# Designing a minibinder against a TubC docking domain

How does a small helical protein grip a surface that is both greasy and positively charged? This site on the TubC N-terminal docking domain-containing protein of a Gemmatimonadales bacterium sets methionines and a leucine among arginines and lysines. A binder has to cover the nonpolar groups while leaving each charge either water or a partner.

Target sequence: MTASRAFALSDADIRLLTRCAQGHTFRPADAEEDGFERLVDRLRGLRDRGLLRLDEGRFMKAKDGRHLMAGPCDLTDAGRHALDRDRRLGPRA

Starting 63-residue minibinder: SAAARRRRRANATPAQRRRWREERERLRRDSEDAIEEKRKKTGDPREIAFYERQFELALNDIP

Backbone model:
């Protein structure tokens, strides 16, 4: 069970990758109930898994360090392939 | 959406309306500060306009 994040994409991961593929810039209203900082951490996790490129210098932060905006984030080739694979194997009809 | 935001406003309690006003004011203040810091680092007015547009959208997201 030790490398499951390298193989599995959650529904939240798929939503973020899809928005990134569309060139979306994330704002606080994009956050689920767990907040915008958790969304940013999910983006970092996808970057760490090799699925996104992040330029965090382009993220906007308040003086207290909270994020005001994140993105846009480009998909890597691996990220594009993972999203395409999910679409073919996505919802069981 | 604008319709969903209008409905939330119409159904809001006084406490919820106070929280949204405080949120808007905080976001406005924080975004102005962040834009100014970005201007110190970049001379590209198109980059600044992009950020300003995103903050306008973020303010509009609040009911």
């Amino acid at each position: 069970m030790t490398a499951s994040r390298a193989f599995a994409l959650s529904d939240a991961d798929i939503r973020l990758l899809t928005r990134c593929a569309q060139g979306h810039t994330f704002r606080p209203a994009d956050a689920e109930e767990d907040g915008f900082e958790r969304l940013v951490d999910r983006l970092r996790g996808l970057r760490d898994r090799g699925l996104l490129r992040l330029d965090e210098g382009r993220f906007m932060k308040a003086k207290d360090g909270r994020h005001l905006m994140a993105g846009p984030c480009d998909l890597t080739d691996a990220g594009r392939h993972a999203l395409d694979r999910d679409r073919r194997l996505g919802p069981r009809a | 959406s604008a319709a969903a935001r209008r409905r939330r406003r119409a159904n809001a309690t006084p406490a919820q309306r106070r929280r949204w006003r405080e949120e808007r004011e905080r976001l406005r203040r924080d975004s102005e500060d962040a834009i100014e810091e970005k201007r110190k680092k970049t001379g590209d007015p198109r980059e600044i306009a992009f950020y300003e547009r995103q903050f306008e959208l973020a303010l509009n997201d609040i009911p």

All structures and binding effects were computed with a model, not measured.

In the starting binder's helix 2, D30 and D33 formed salt bridges with target R66 and K63, respectively, and K38 hydrogen-bonded to the backbone of target G57. In helix 3, F50, Y51, Q54 and F55 covered a patch made of target T25, M60, L68 and M69, while L57, A58 and D61 met target R27.

Each mutant was built on, and compared with, the best design so far, called the reference. Residues belong to the binder unless labelled as the target's.

## 1. L to M at position 27, D to E at 33, L to E at 57

This mutant was predicted to be about as good a binder as the starting design, which remained the reference. M27 traded a glancing contact with target L68 for packing against target P28. E33 still touched target K63 but lost the salt bridge, and E57 lay against target R27 as leucine had. Gains and losses may have cancelled.

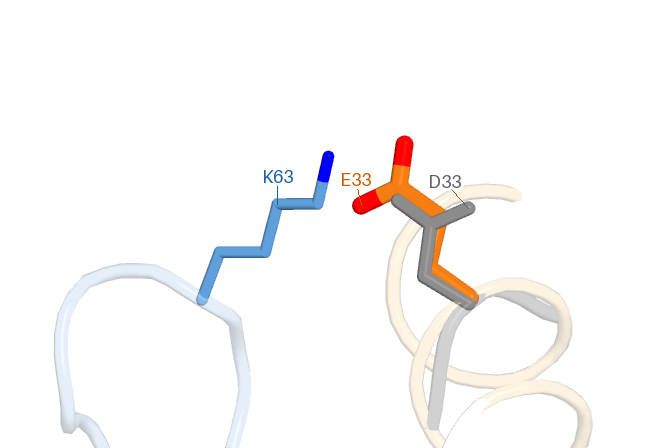
D to E at position 33 beside target K63, with the old side chain gray, the new one orange and the target residue blue. Here and below, any dashes link polar atoms that lie close in one sampled model; only those that persist from model to model count as bonds in the text.

## 2. D to F at position 61

This replacement made for a far worse binder in the prediction. D61, near the end of helix 3, had paired with target R27 and touched target A29. With phenylalanine, the binder could not be placed reliably. Losing the negative charge was a likely cause, although the ring's bulk may have contributed.

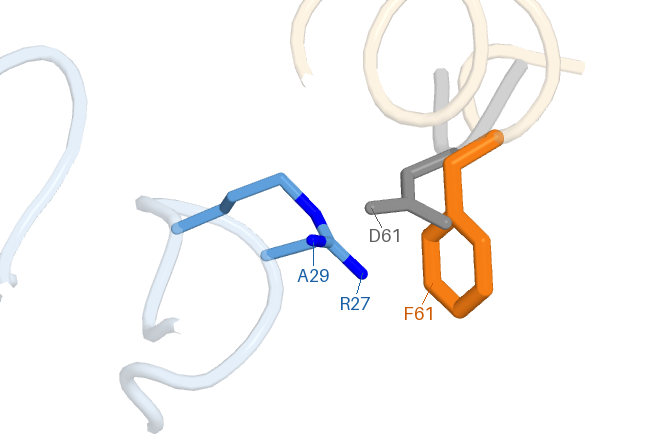
D to F at position 61, with target R27 and A29.

## 3. D to R at position 33, L to S at 57, D to T at 61

Predicted binding was far worse than that of the reference, and no convincing complex emerged. The replacements removed the acidic partners of target K63 and R27, along with the leucine resting on that arginine. R33 may also have repelled target K63, but the three effects could not be separated.

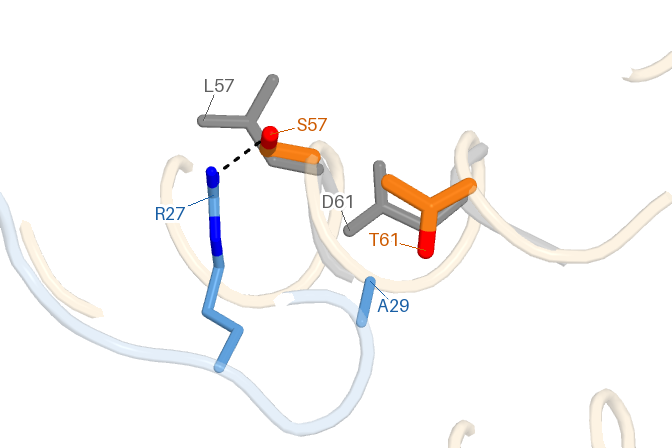
D to T at position 61 and L to S at 57, with target R27 and A29.

## 4. F to L at position 50, Y to F at 51, L to F at 57

The computed outcome was negative for binding. L50 did not hold the contacts that phenylalanine had made with target T25 and M69. F51, lacking a hydroxyl, lost the hydrogen bond to the backbone of target R58 and also left target M69. F57 still met target R27. Thinner coverage of the nonpolar patch was a plausible cause, even though F55 now reached target M69.

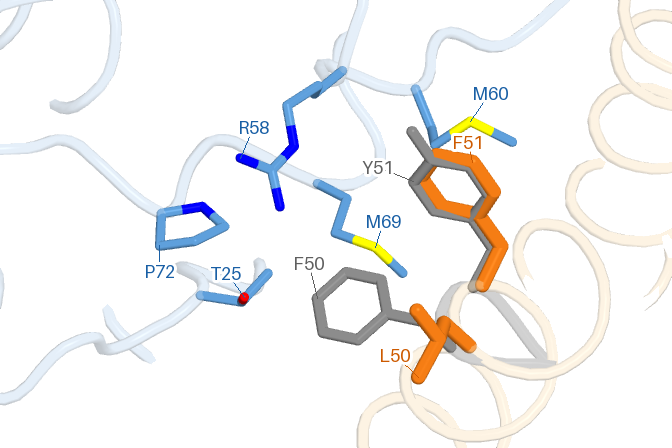
Y to F at position 51 and F to L at 50, with target T25, R58, M60, M69 and P72.

## 5. L to N at position 27, Q to G at 54, L to M at 57

With these replacements, the predicted verdict was severe impairment. G54 made a backbone hydrogen bond to target R27 but had no side chain to cover target T25 and M69, and glycine tends to weaken helices. N27 reached target P28 and R66, and M57 stayed on target R27. Elsewhere, D33 lost target K63 and K38 lost its bond to target G57, suggesting an unfavorable shift across the interface.

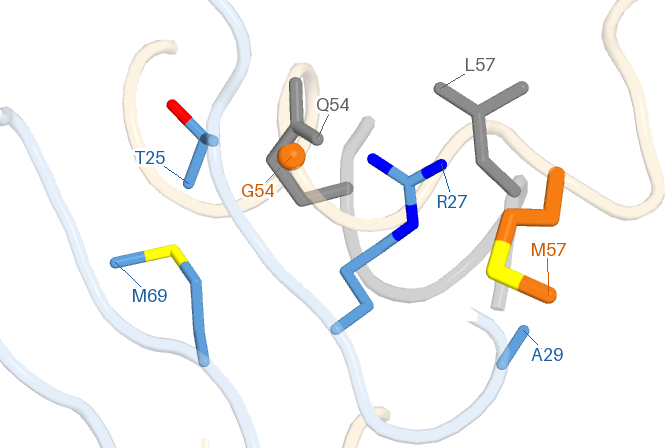
Q to G at position 54 and L to M at 57, with target T25, R27, A29 and M69.

## 6. Y to M at position 51

The methionine mutant was modelled to bind about as well as the reference. M51 kept target M60 but gave up target M69 and the bond to the backbone of target R58. K38 and F55 also lost packing, while Q54 gained a hydrogen bond to target T25. The contacts did not readily explain why these losses cost so little.

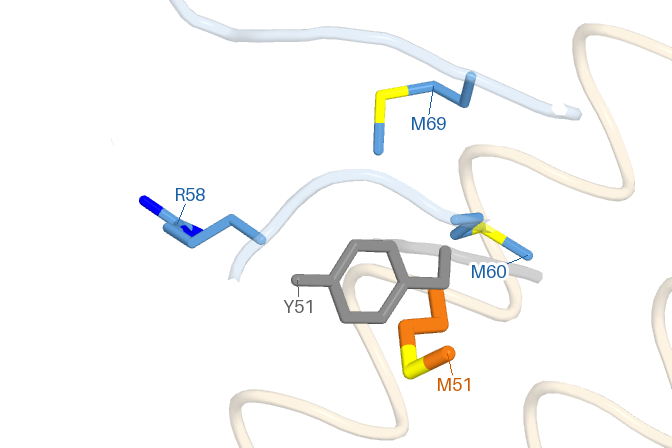
Y to M at position 51, with target R58, M60 and M69.

## 7. D to L at position 30, Y to Q at 51, A to Y at 58

These replacements made for a far worse predicted binder, with no trustworthy bound structure. L30 could not replace the salt bridge to target R66, and Q51 put a polar amide where a ring had covered target M60 and M69. Y58 may have crowded target R27, where alanine had fitted. Any of these could have been responsible.

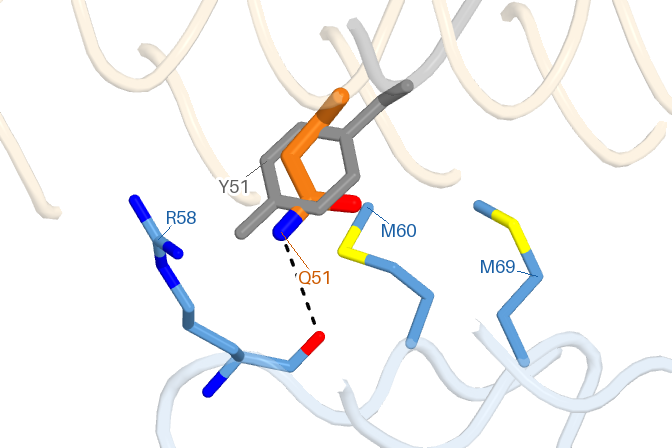
Y to Q at position 51, with target R58, M60 and M69.

## 8. Q to V at position 54

Predicted binding was better than that of the reference, and this mutant took its place. V54 kept glutamine's contacts with target T25 and M69 and added target R27. Nearby, Y51 gained packing against target R58 and F55 against target M69, while F50 left target T25. A compact hydrocarbon probably suited this largely nonpolar spot better than a flexible amide, which is costly to take out of water.

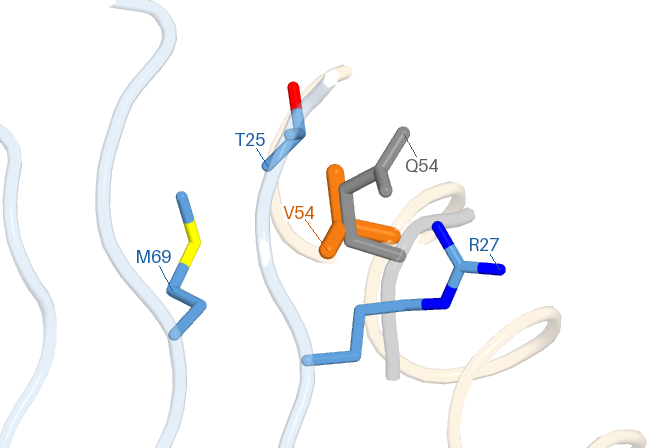
Q to V at position 54, with target T25, R27 and M69.

## 9. R to K at position 26, K to V at 38, D to W at 61

The computed outcome was strongly negative, and the binding geometry was uncertain. K26 preserved a positive charge at a position that had been close to target R66. V38 lacked the amine for bonding to the backbone of target G57, and W61 could not form the salt bridge to target R27. That last change echoed mutant 2, making it a likely contributor.

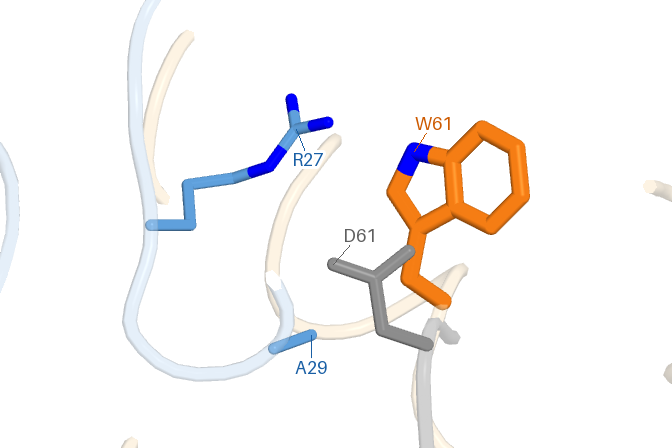
D to W at position 61, with target R27 and A29.

## 10. R to A at position 8, F to T at 55, A to S at 58

The predicted verdict was improvement, so all three replacements joined V54 in the new reference. Position 8, in helix 1, had no stable target contact before or after. F55 had covered target M60, L68 and M69, whereas T55 only grazed target M60. S58 merely brushed target R27, P28 and L68, where alanine had rested against the arginine.

In helix 2, I35 took over from K38 in packing against target M60, and K38 gained a hydrogen bond to the backbone of target F59. A smaller residue at 55 may have let that helix settle differently, but no replacement could be credited individually.

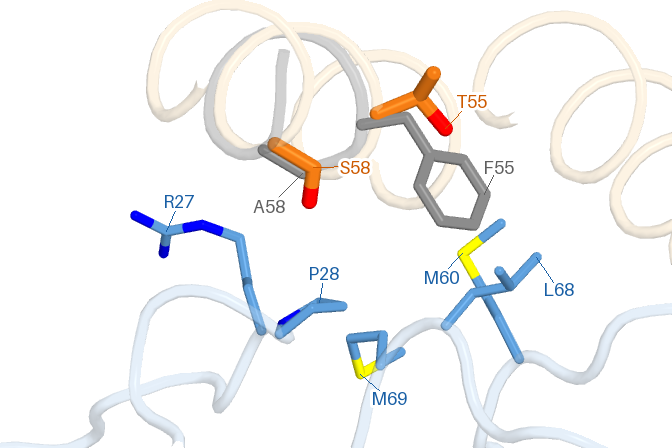
F to T at position 55 and A to S at 58, with target R27, P28, M60, L68 and M69.

## 11. S to G at position 58

The glycine mutant was predicted to be about as good a binder as the reference, which kept serine. Faint contacts with target P28 and L68 disappeared, leaving a light touch on target R27. The serine hydroxyl apparently contributed little.

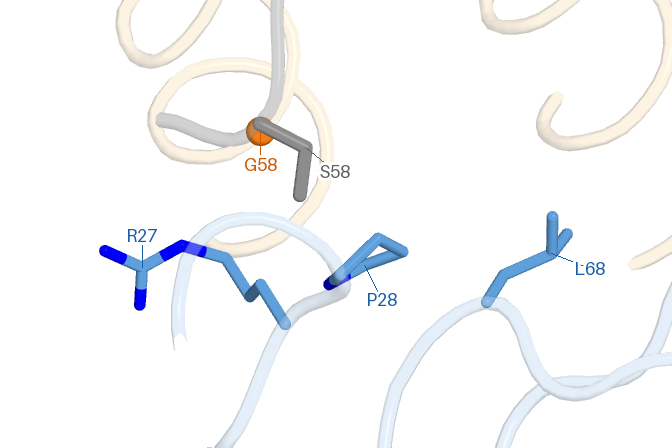
S to G at position 58, with target R27, P28 and L68.

## 12. L to E at position 57

This replacement made for an essentially unchanged binder in the model, and leucine stayed. E57 kept the packing against target R27 and added a salt bridge to it. The cost of partly dehydrating the carboxylate may have offset the attraction, especially as D61 already paired with that arginine.

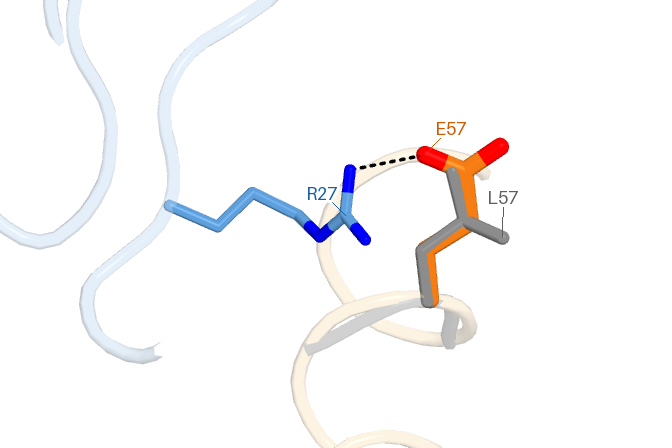
L to E at position 57, with target R27.

## 13. E to D at position 47, L to D at 57, D to S at 61

Computed binding was worse than that of the reference. D47 formed a salt bridge with target R58, where glutamate had made no lasting contact. D57 exchanged packing for a salt bridge with target R27, while S61 lost its own bridge and only skimmed target A29. The new ion pairs seemingly could not make up for what L57 and D61 had supplied.

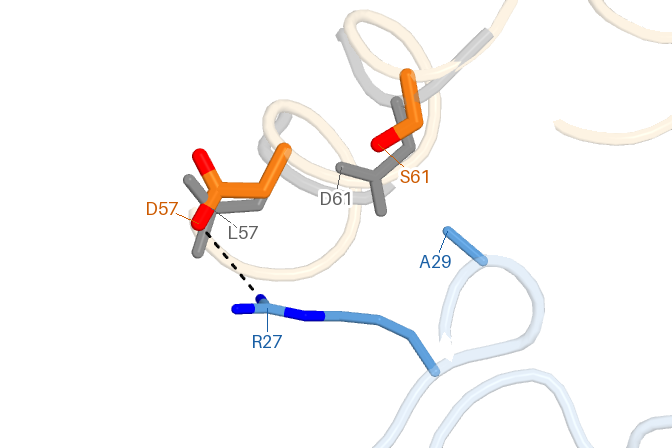
D to S at position 61 and L to D at 57, with target R27 and A29.

## 14. D to Y at position 30, E to D at 47, D to L at 61

The computed result was strongly negative for binding, with no dependable structure of the complex. D30 had sat against target A62 and L68, where tyrosine may have been too large, while E47 had lacked a steady partner. L61 removed the charge facing target R27, so the tyrosine could not be singled out.

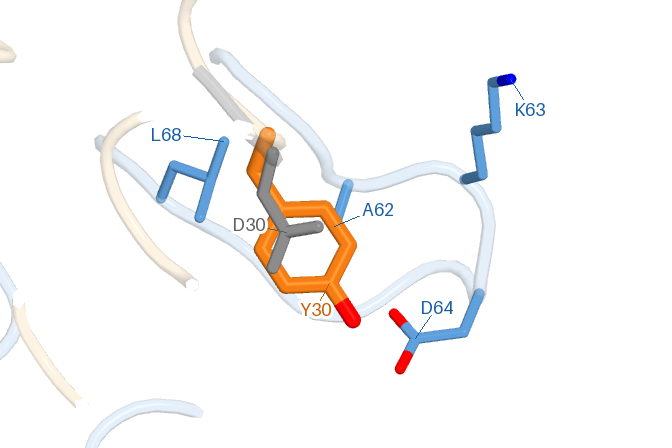
D to Y at position 30, laid onto the earlier design's pose, with target A62, K63, D64 and L68.

## 15. D to P at position 30, E to S at 47, V to I at 54

The predicted verdict was severe impairment, and the model found no reliable placement. Proline lacks the backbone NH that helices use, so it may have distorted helix 2 beside target A62 and L68. S47 removed a charge with no stable target contact, and I54 added a carbon where valine had met target T25, R27 and M69. Whether isoleucine alone would fit remained open.

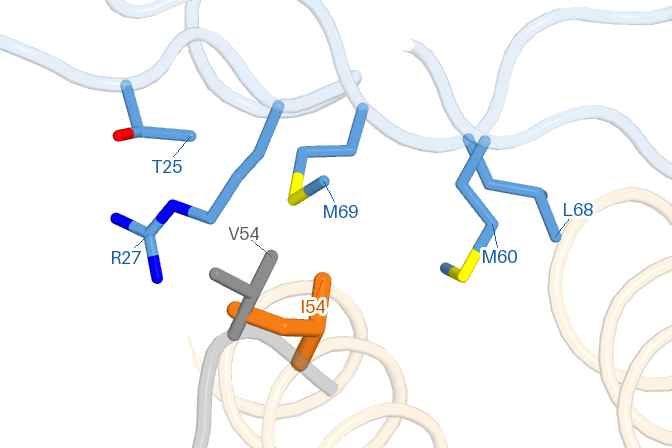
V to I at position 54, with target T25, R27, M60, L68 and M69.

## 16. Y to F at position 51

This mutant was expected to bind about as well as the reference, which kept tyrosine. F51 still covered target M60 and M69 but lost the hydrogen bond to target R58. K38 also lost its bonds to the target backbone, while A34 gained contact with target M60. These hydrogen bonds therefore seemed dispensable here, hinting that the loss in mutant 4 involved its other replacements.

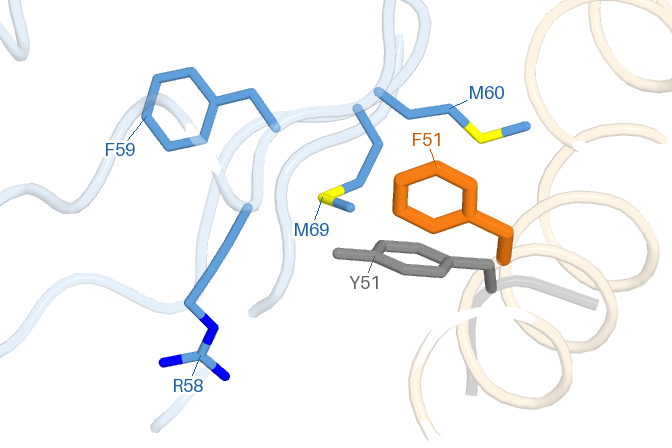
Y to F at position 51, with target R58, F59, M60 and M69.

## 17. K to F at position 38, V to F at 54, N to R at 60

These replacements made for a worse predicted binder. F38 traded hydrogen bonds to the backbone of target G57 and F59 for packing against target M60. F54 touched target T25, R27 and M69 just as valine had, and position 60 still made no steady contact. Crowding at 54 or the change at 38 may have been to blame.

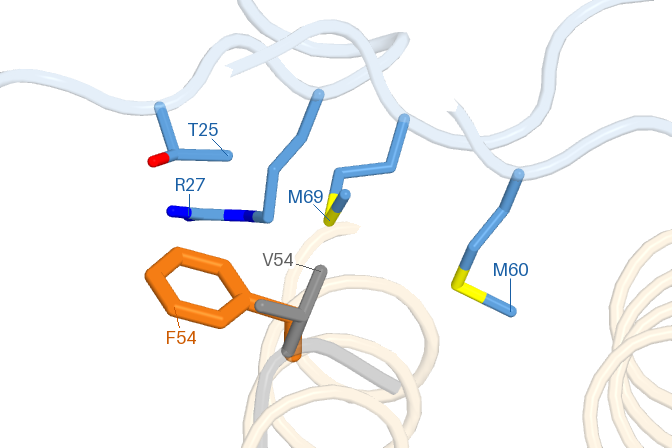
V to F at position 54, with target T25, R27, M60 and M69.

## What the target wants from a binder

The best design was mutant 10, predicted to bind far better than the start. It carried R to A at position 8, Q to V at 54, F to T at 55 and A to S at 58.

Final sequence: SAAARRRARANATPAQRRRWREERERLRRDSEDAIEEKRKKTGDPREIAFYERVTELSLNDIP

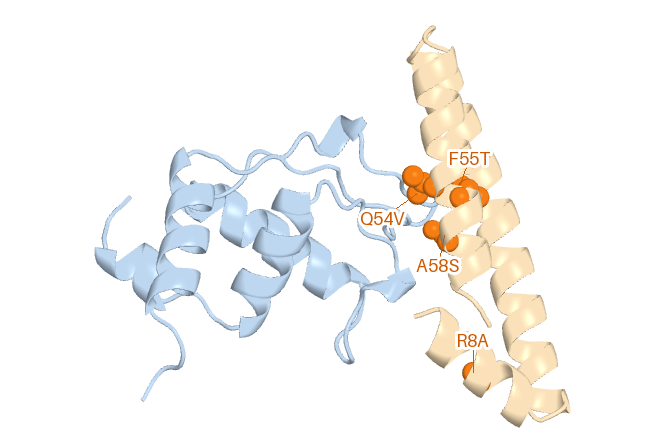
The final complex, with the target pale blue, the binder pale orange and the side chains that differ from the start as orange spheres.

The predictions most clearly favored aspartate at 61, paired with target R27, and a compact nonpolar valine at 54, against target T25, R27 and M69. Around them, F50, Y51 and I35 covered the target's M60 and M69. Position 51 also accepted phenylalanine or methionine, suggesting that nonpolar bulk mattered more there than the hydroxyl. Position 57 took leucine or glutamate, and small residues served at 55 and 58. In helix 2, the best design kept D30 against target A62 and L68, D33 paired with target K63, and K38 bonded to the target backbone, although none was tested alone.

The predictions argued most consistently against giving up the acid at 61, even with new salt bridges elsewhere. With less certainty, because these replacements came in groups, they disfavored glycine or a large ring at 54, leucine at 50, tyrosine at 58, and proline or bulky residues at 30.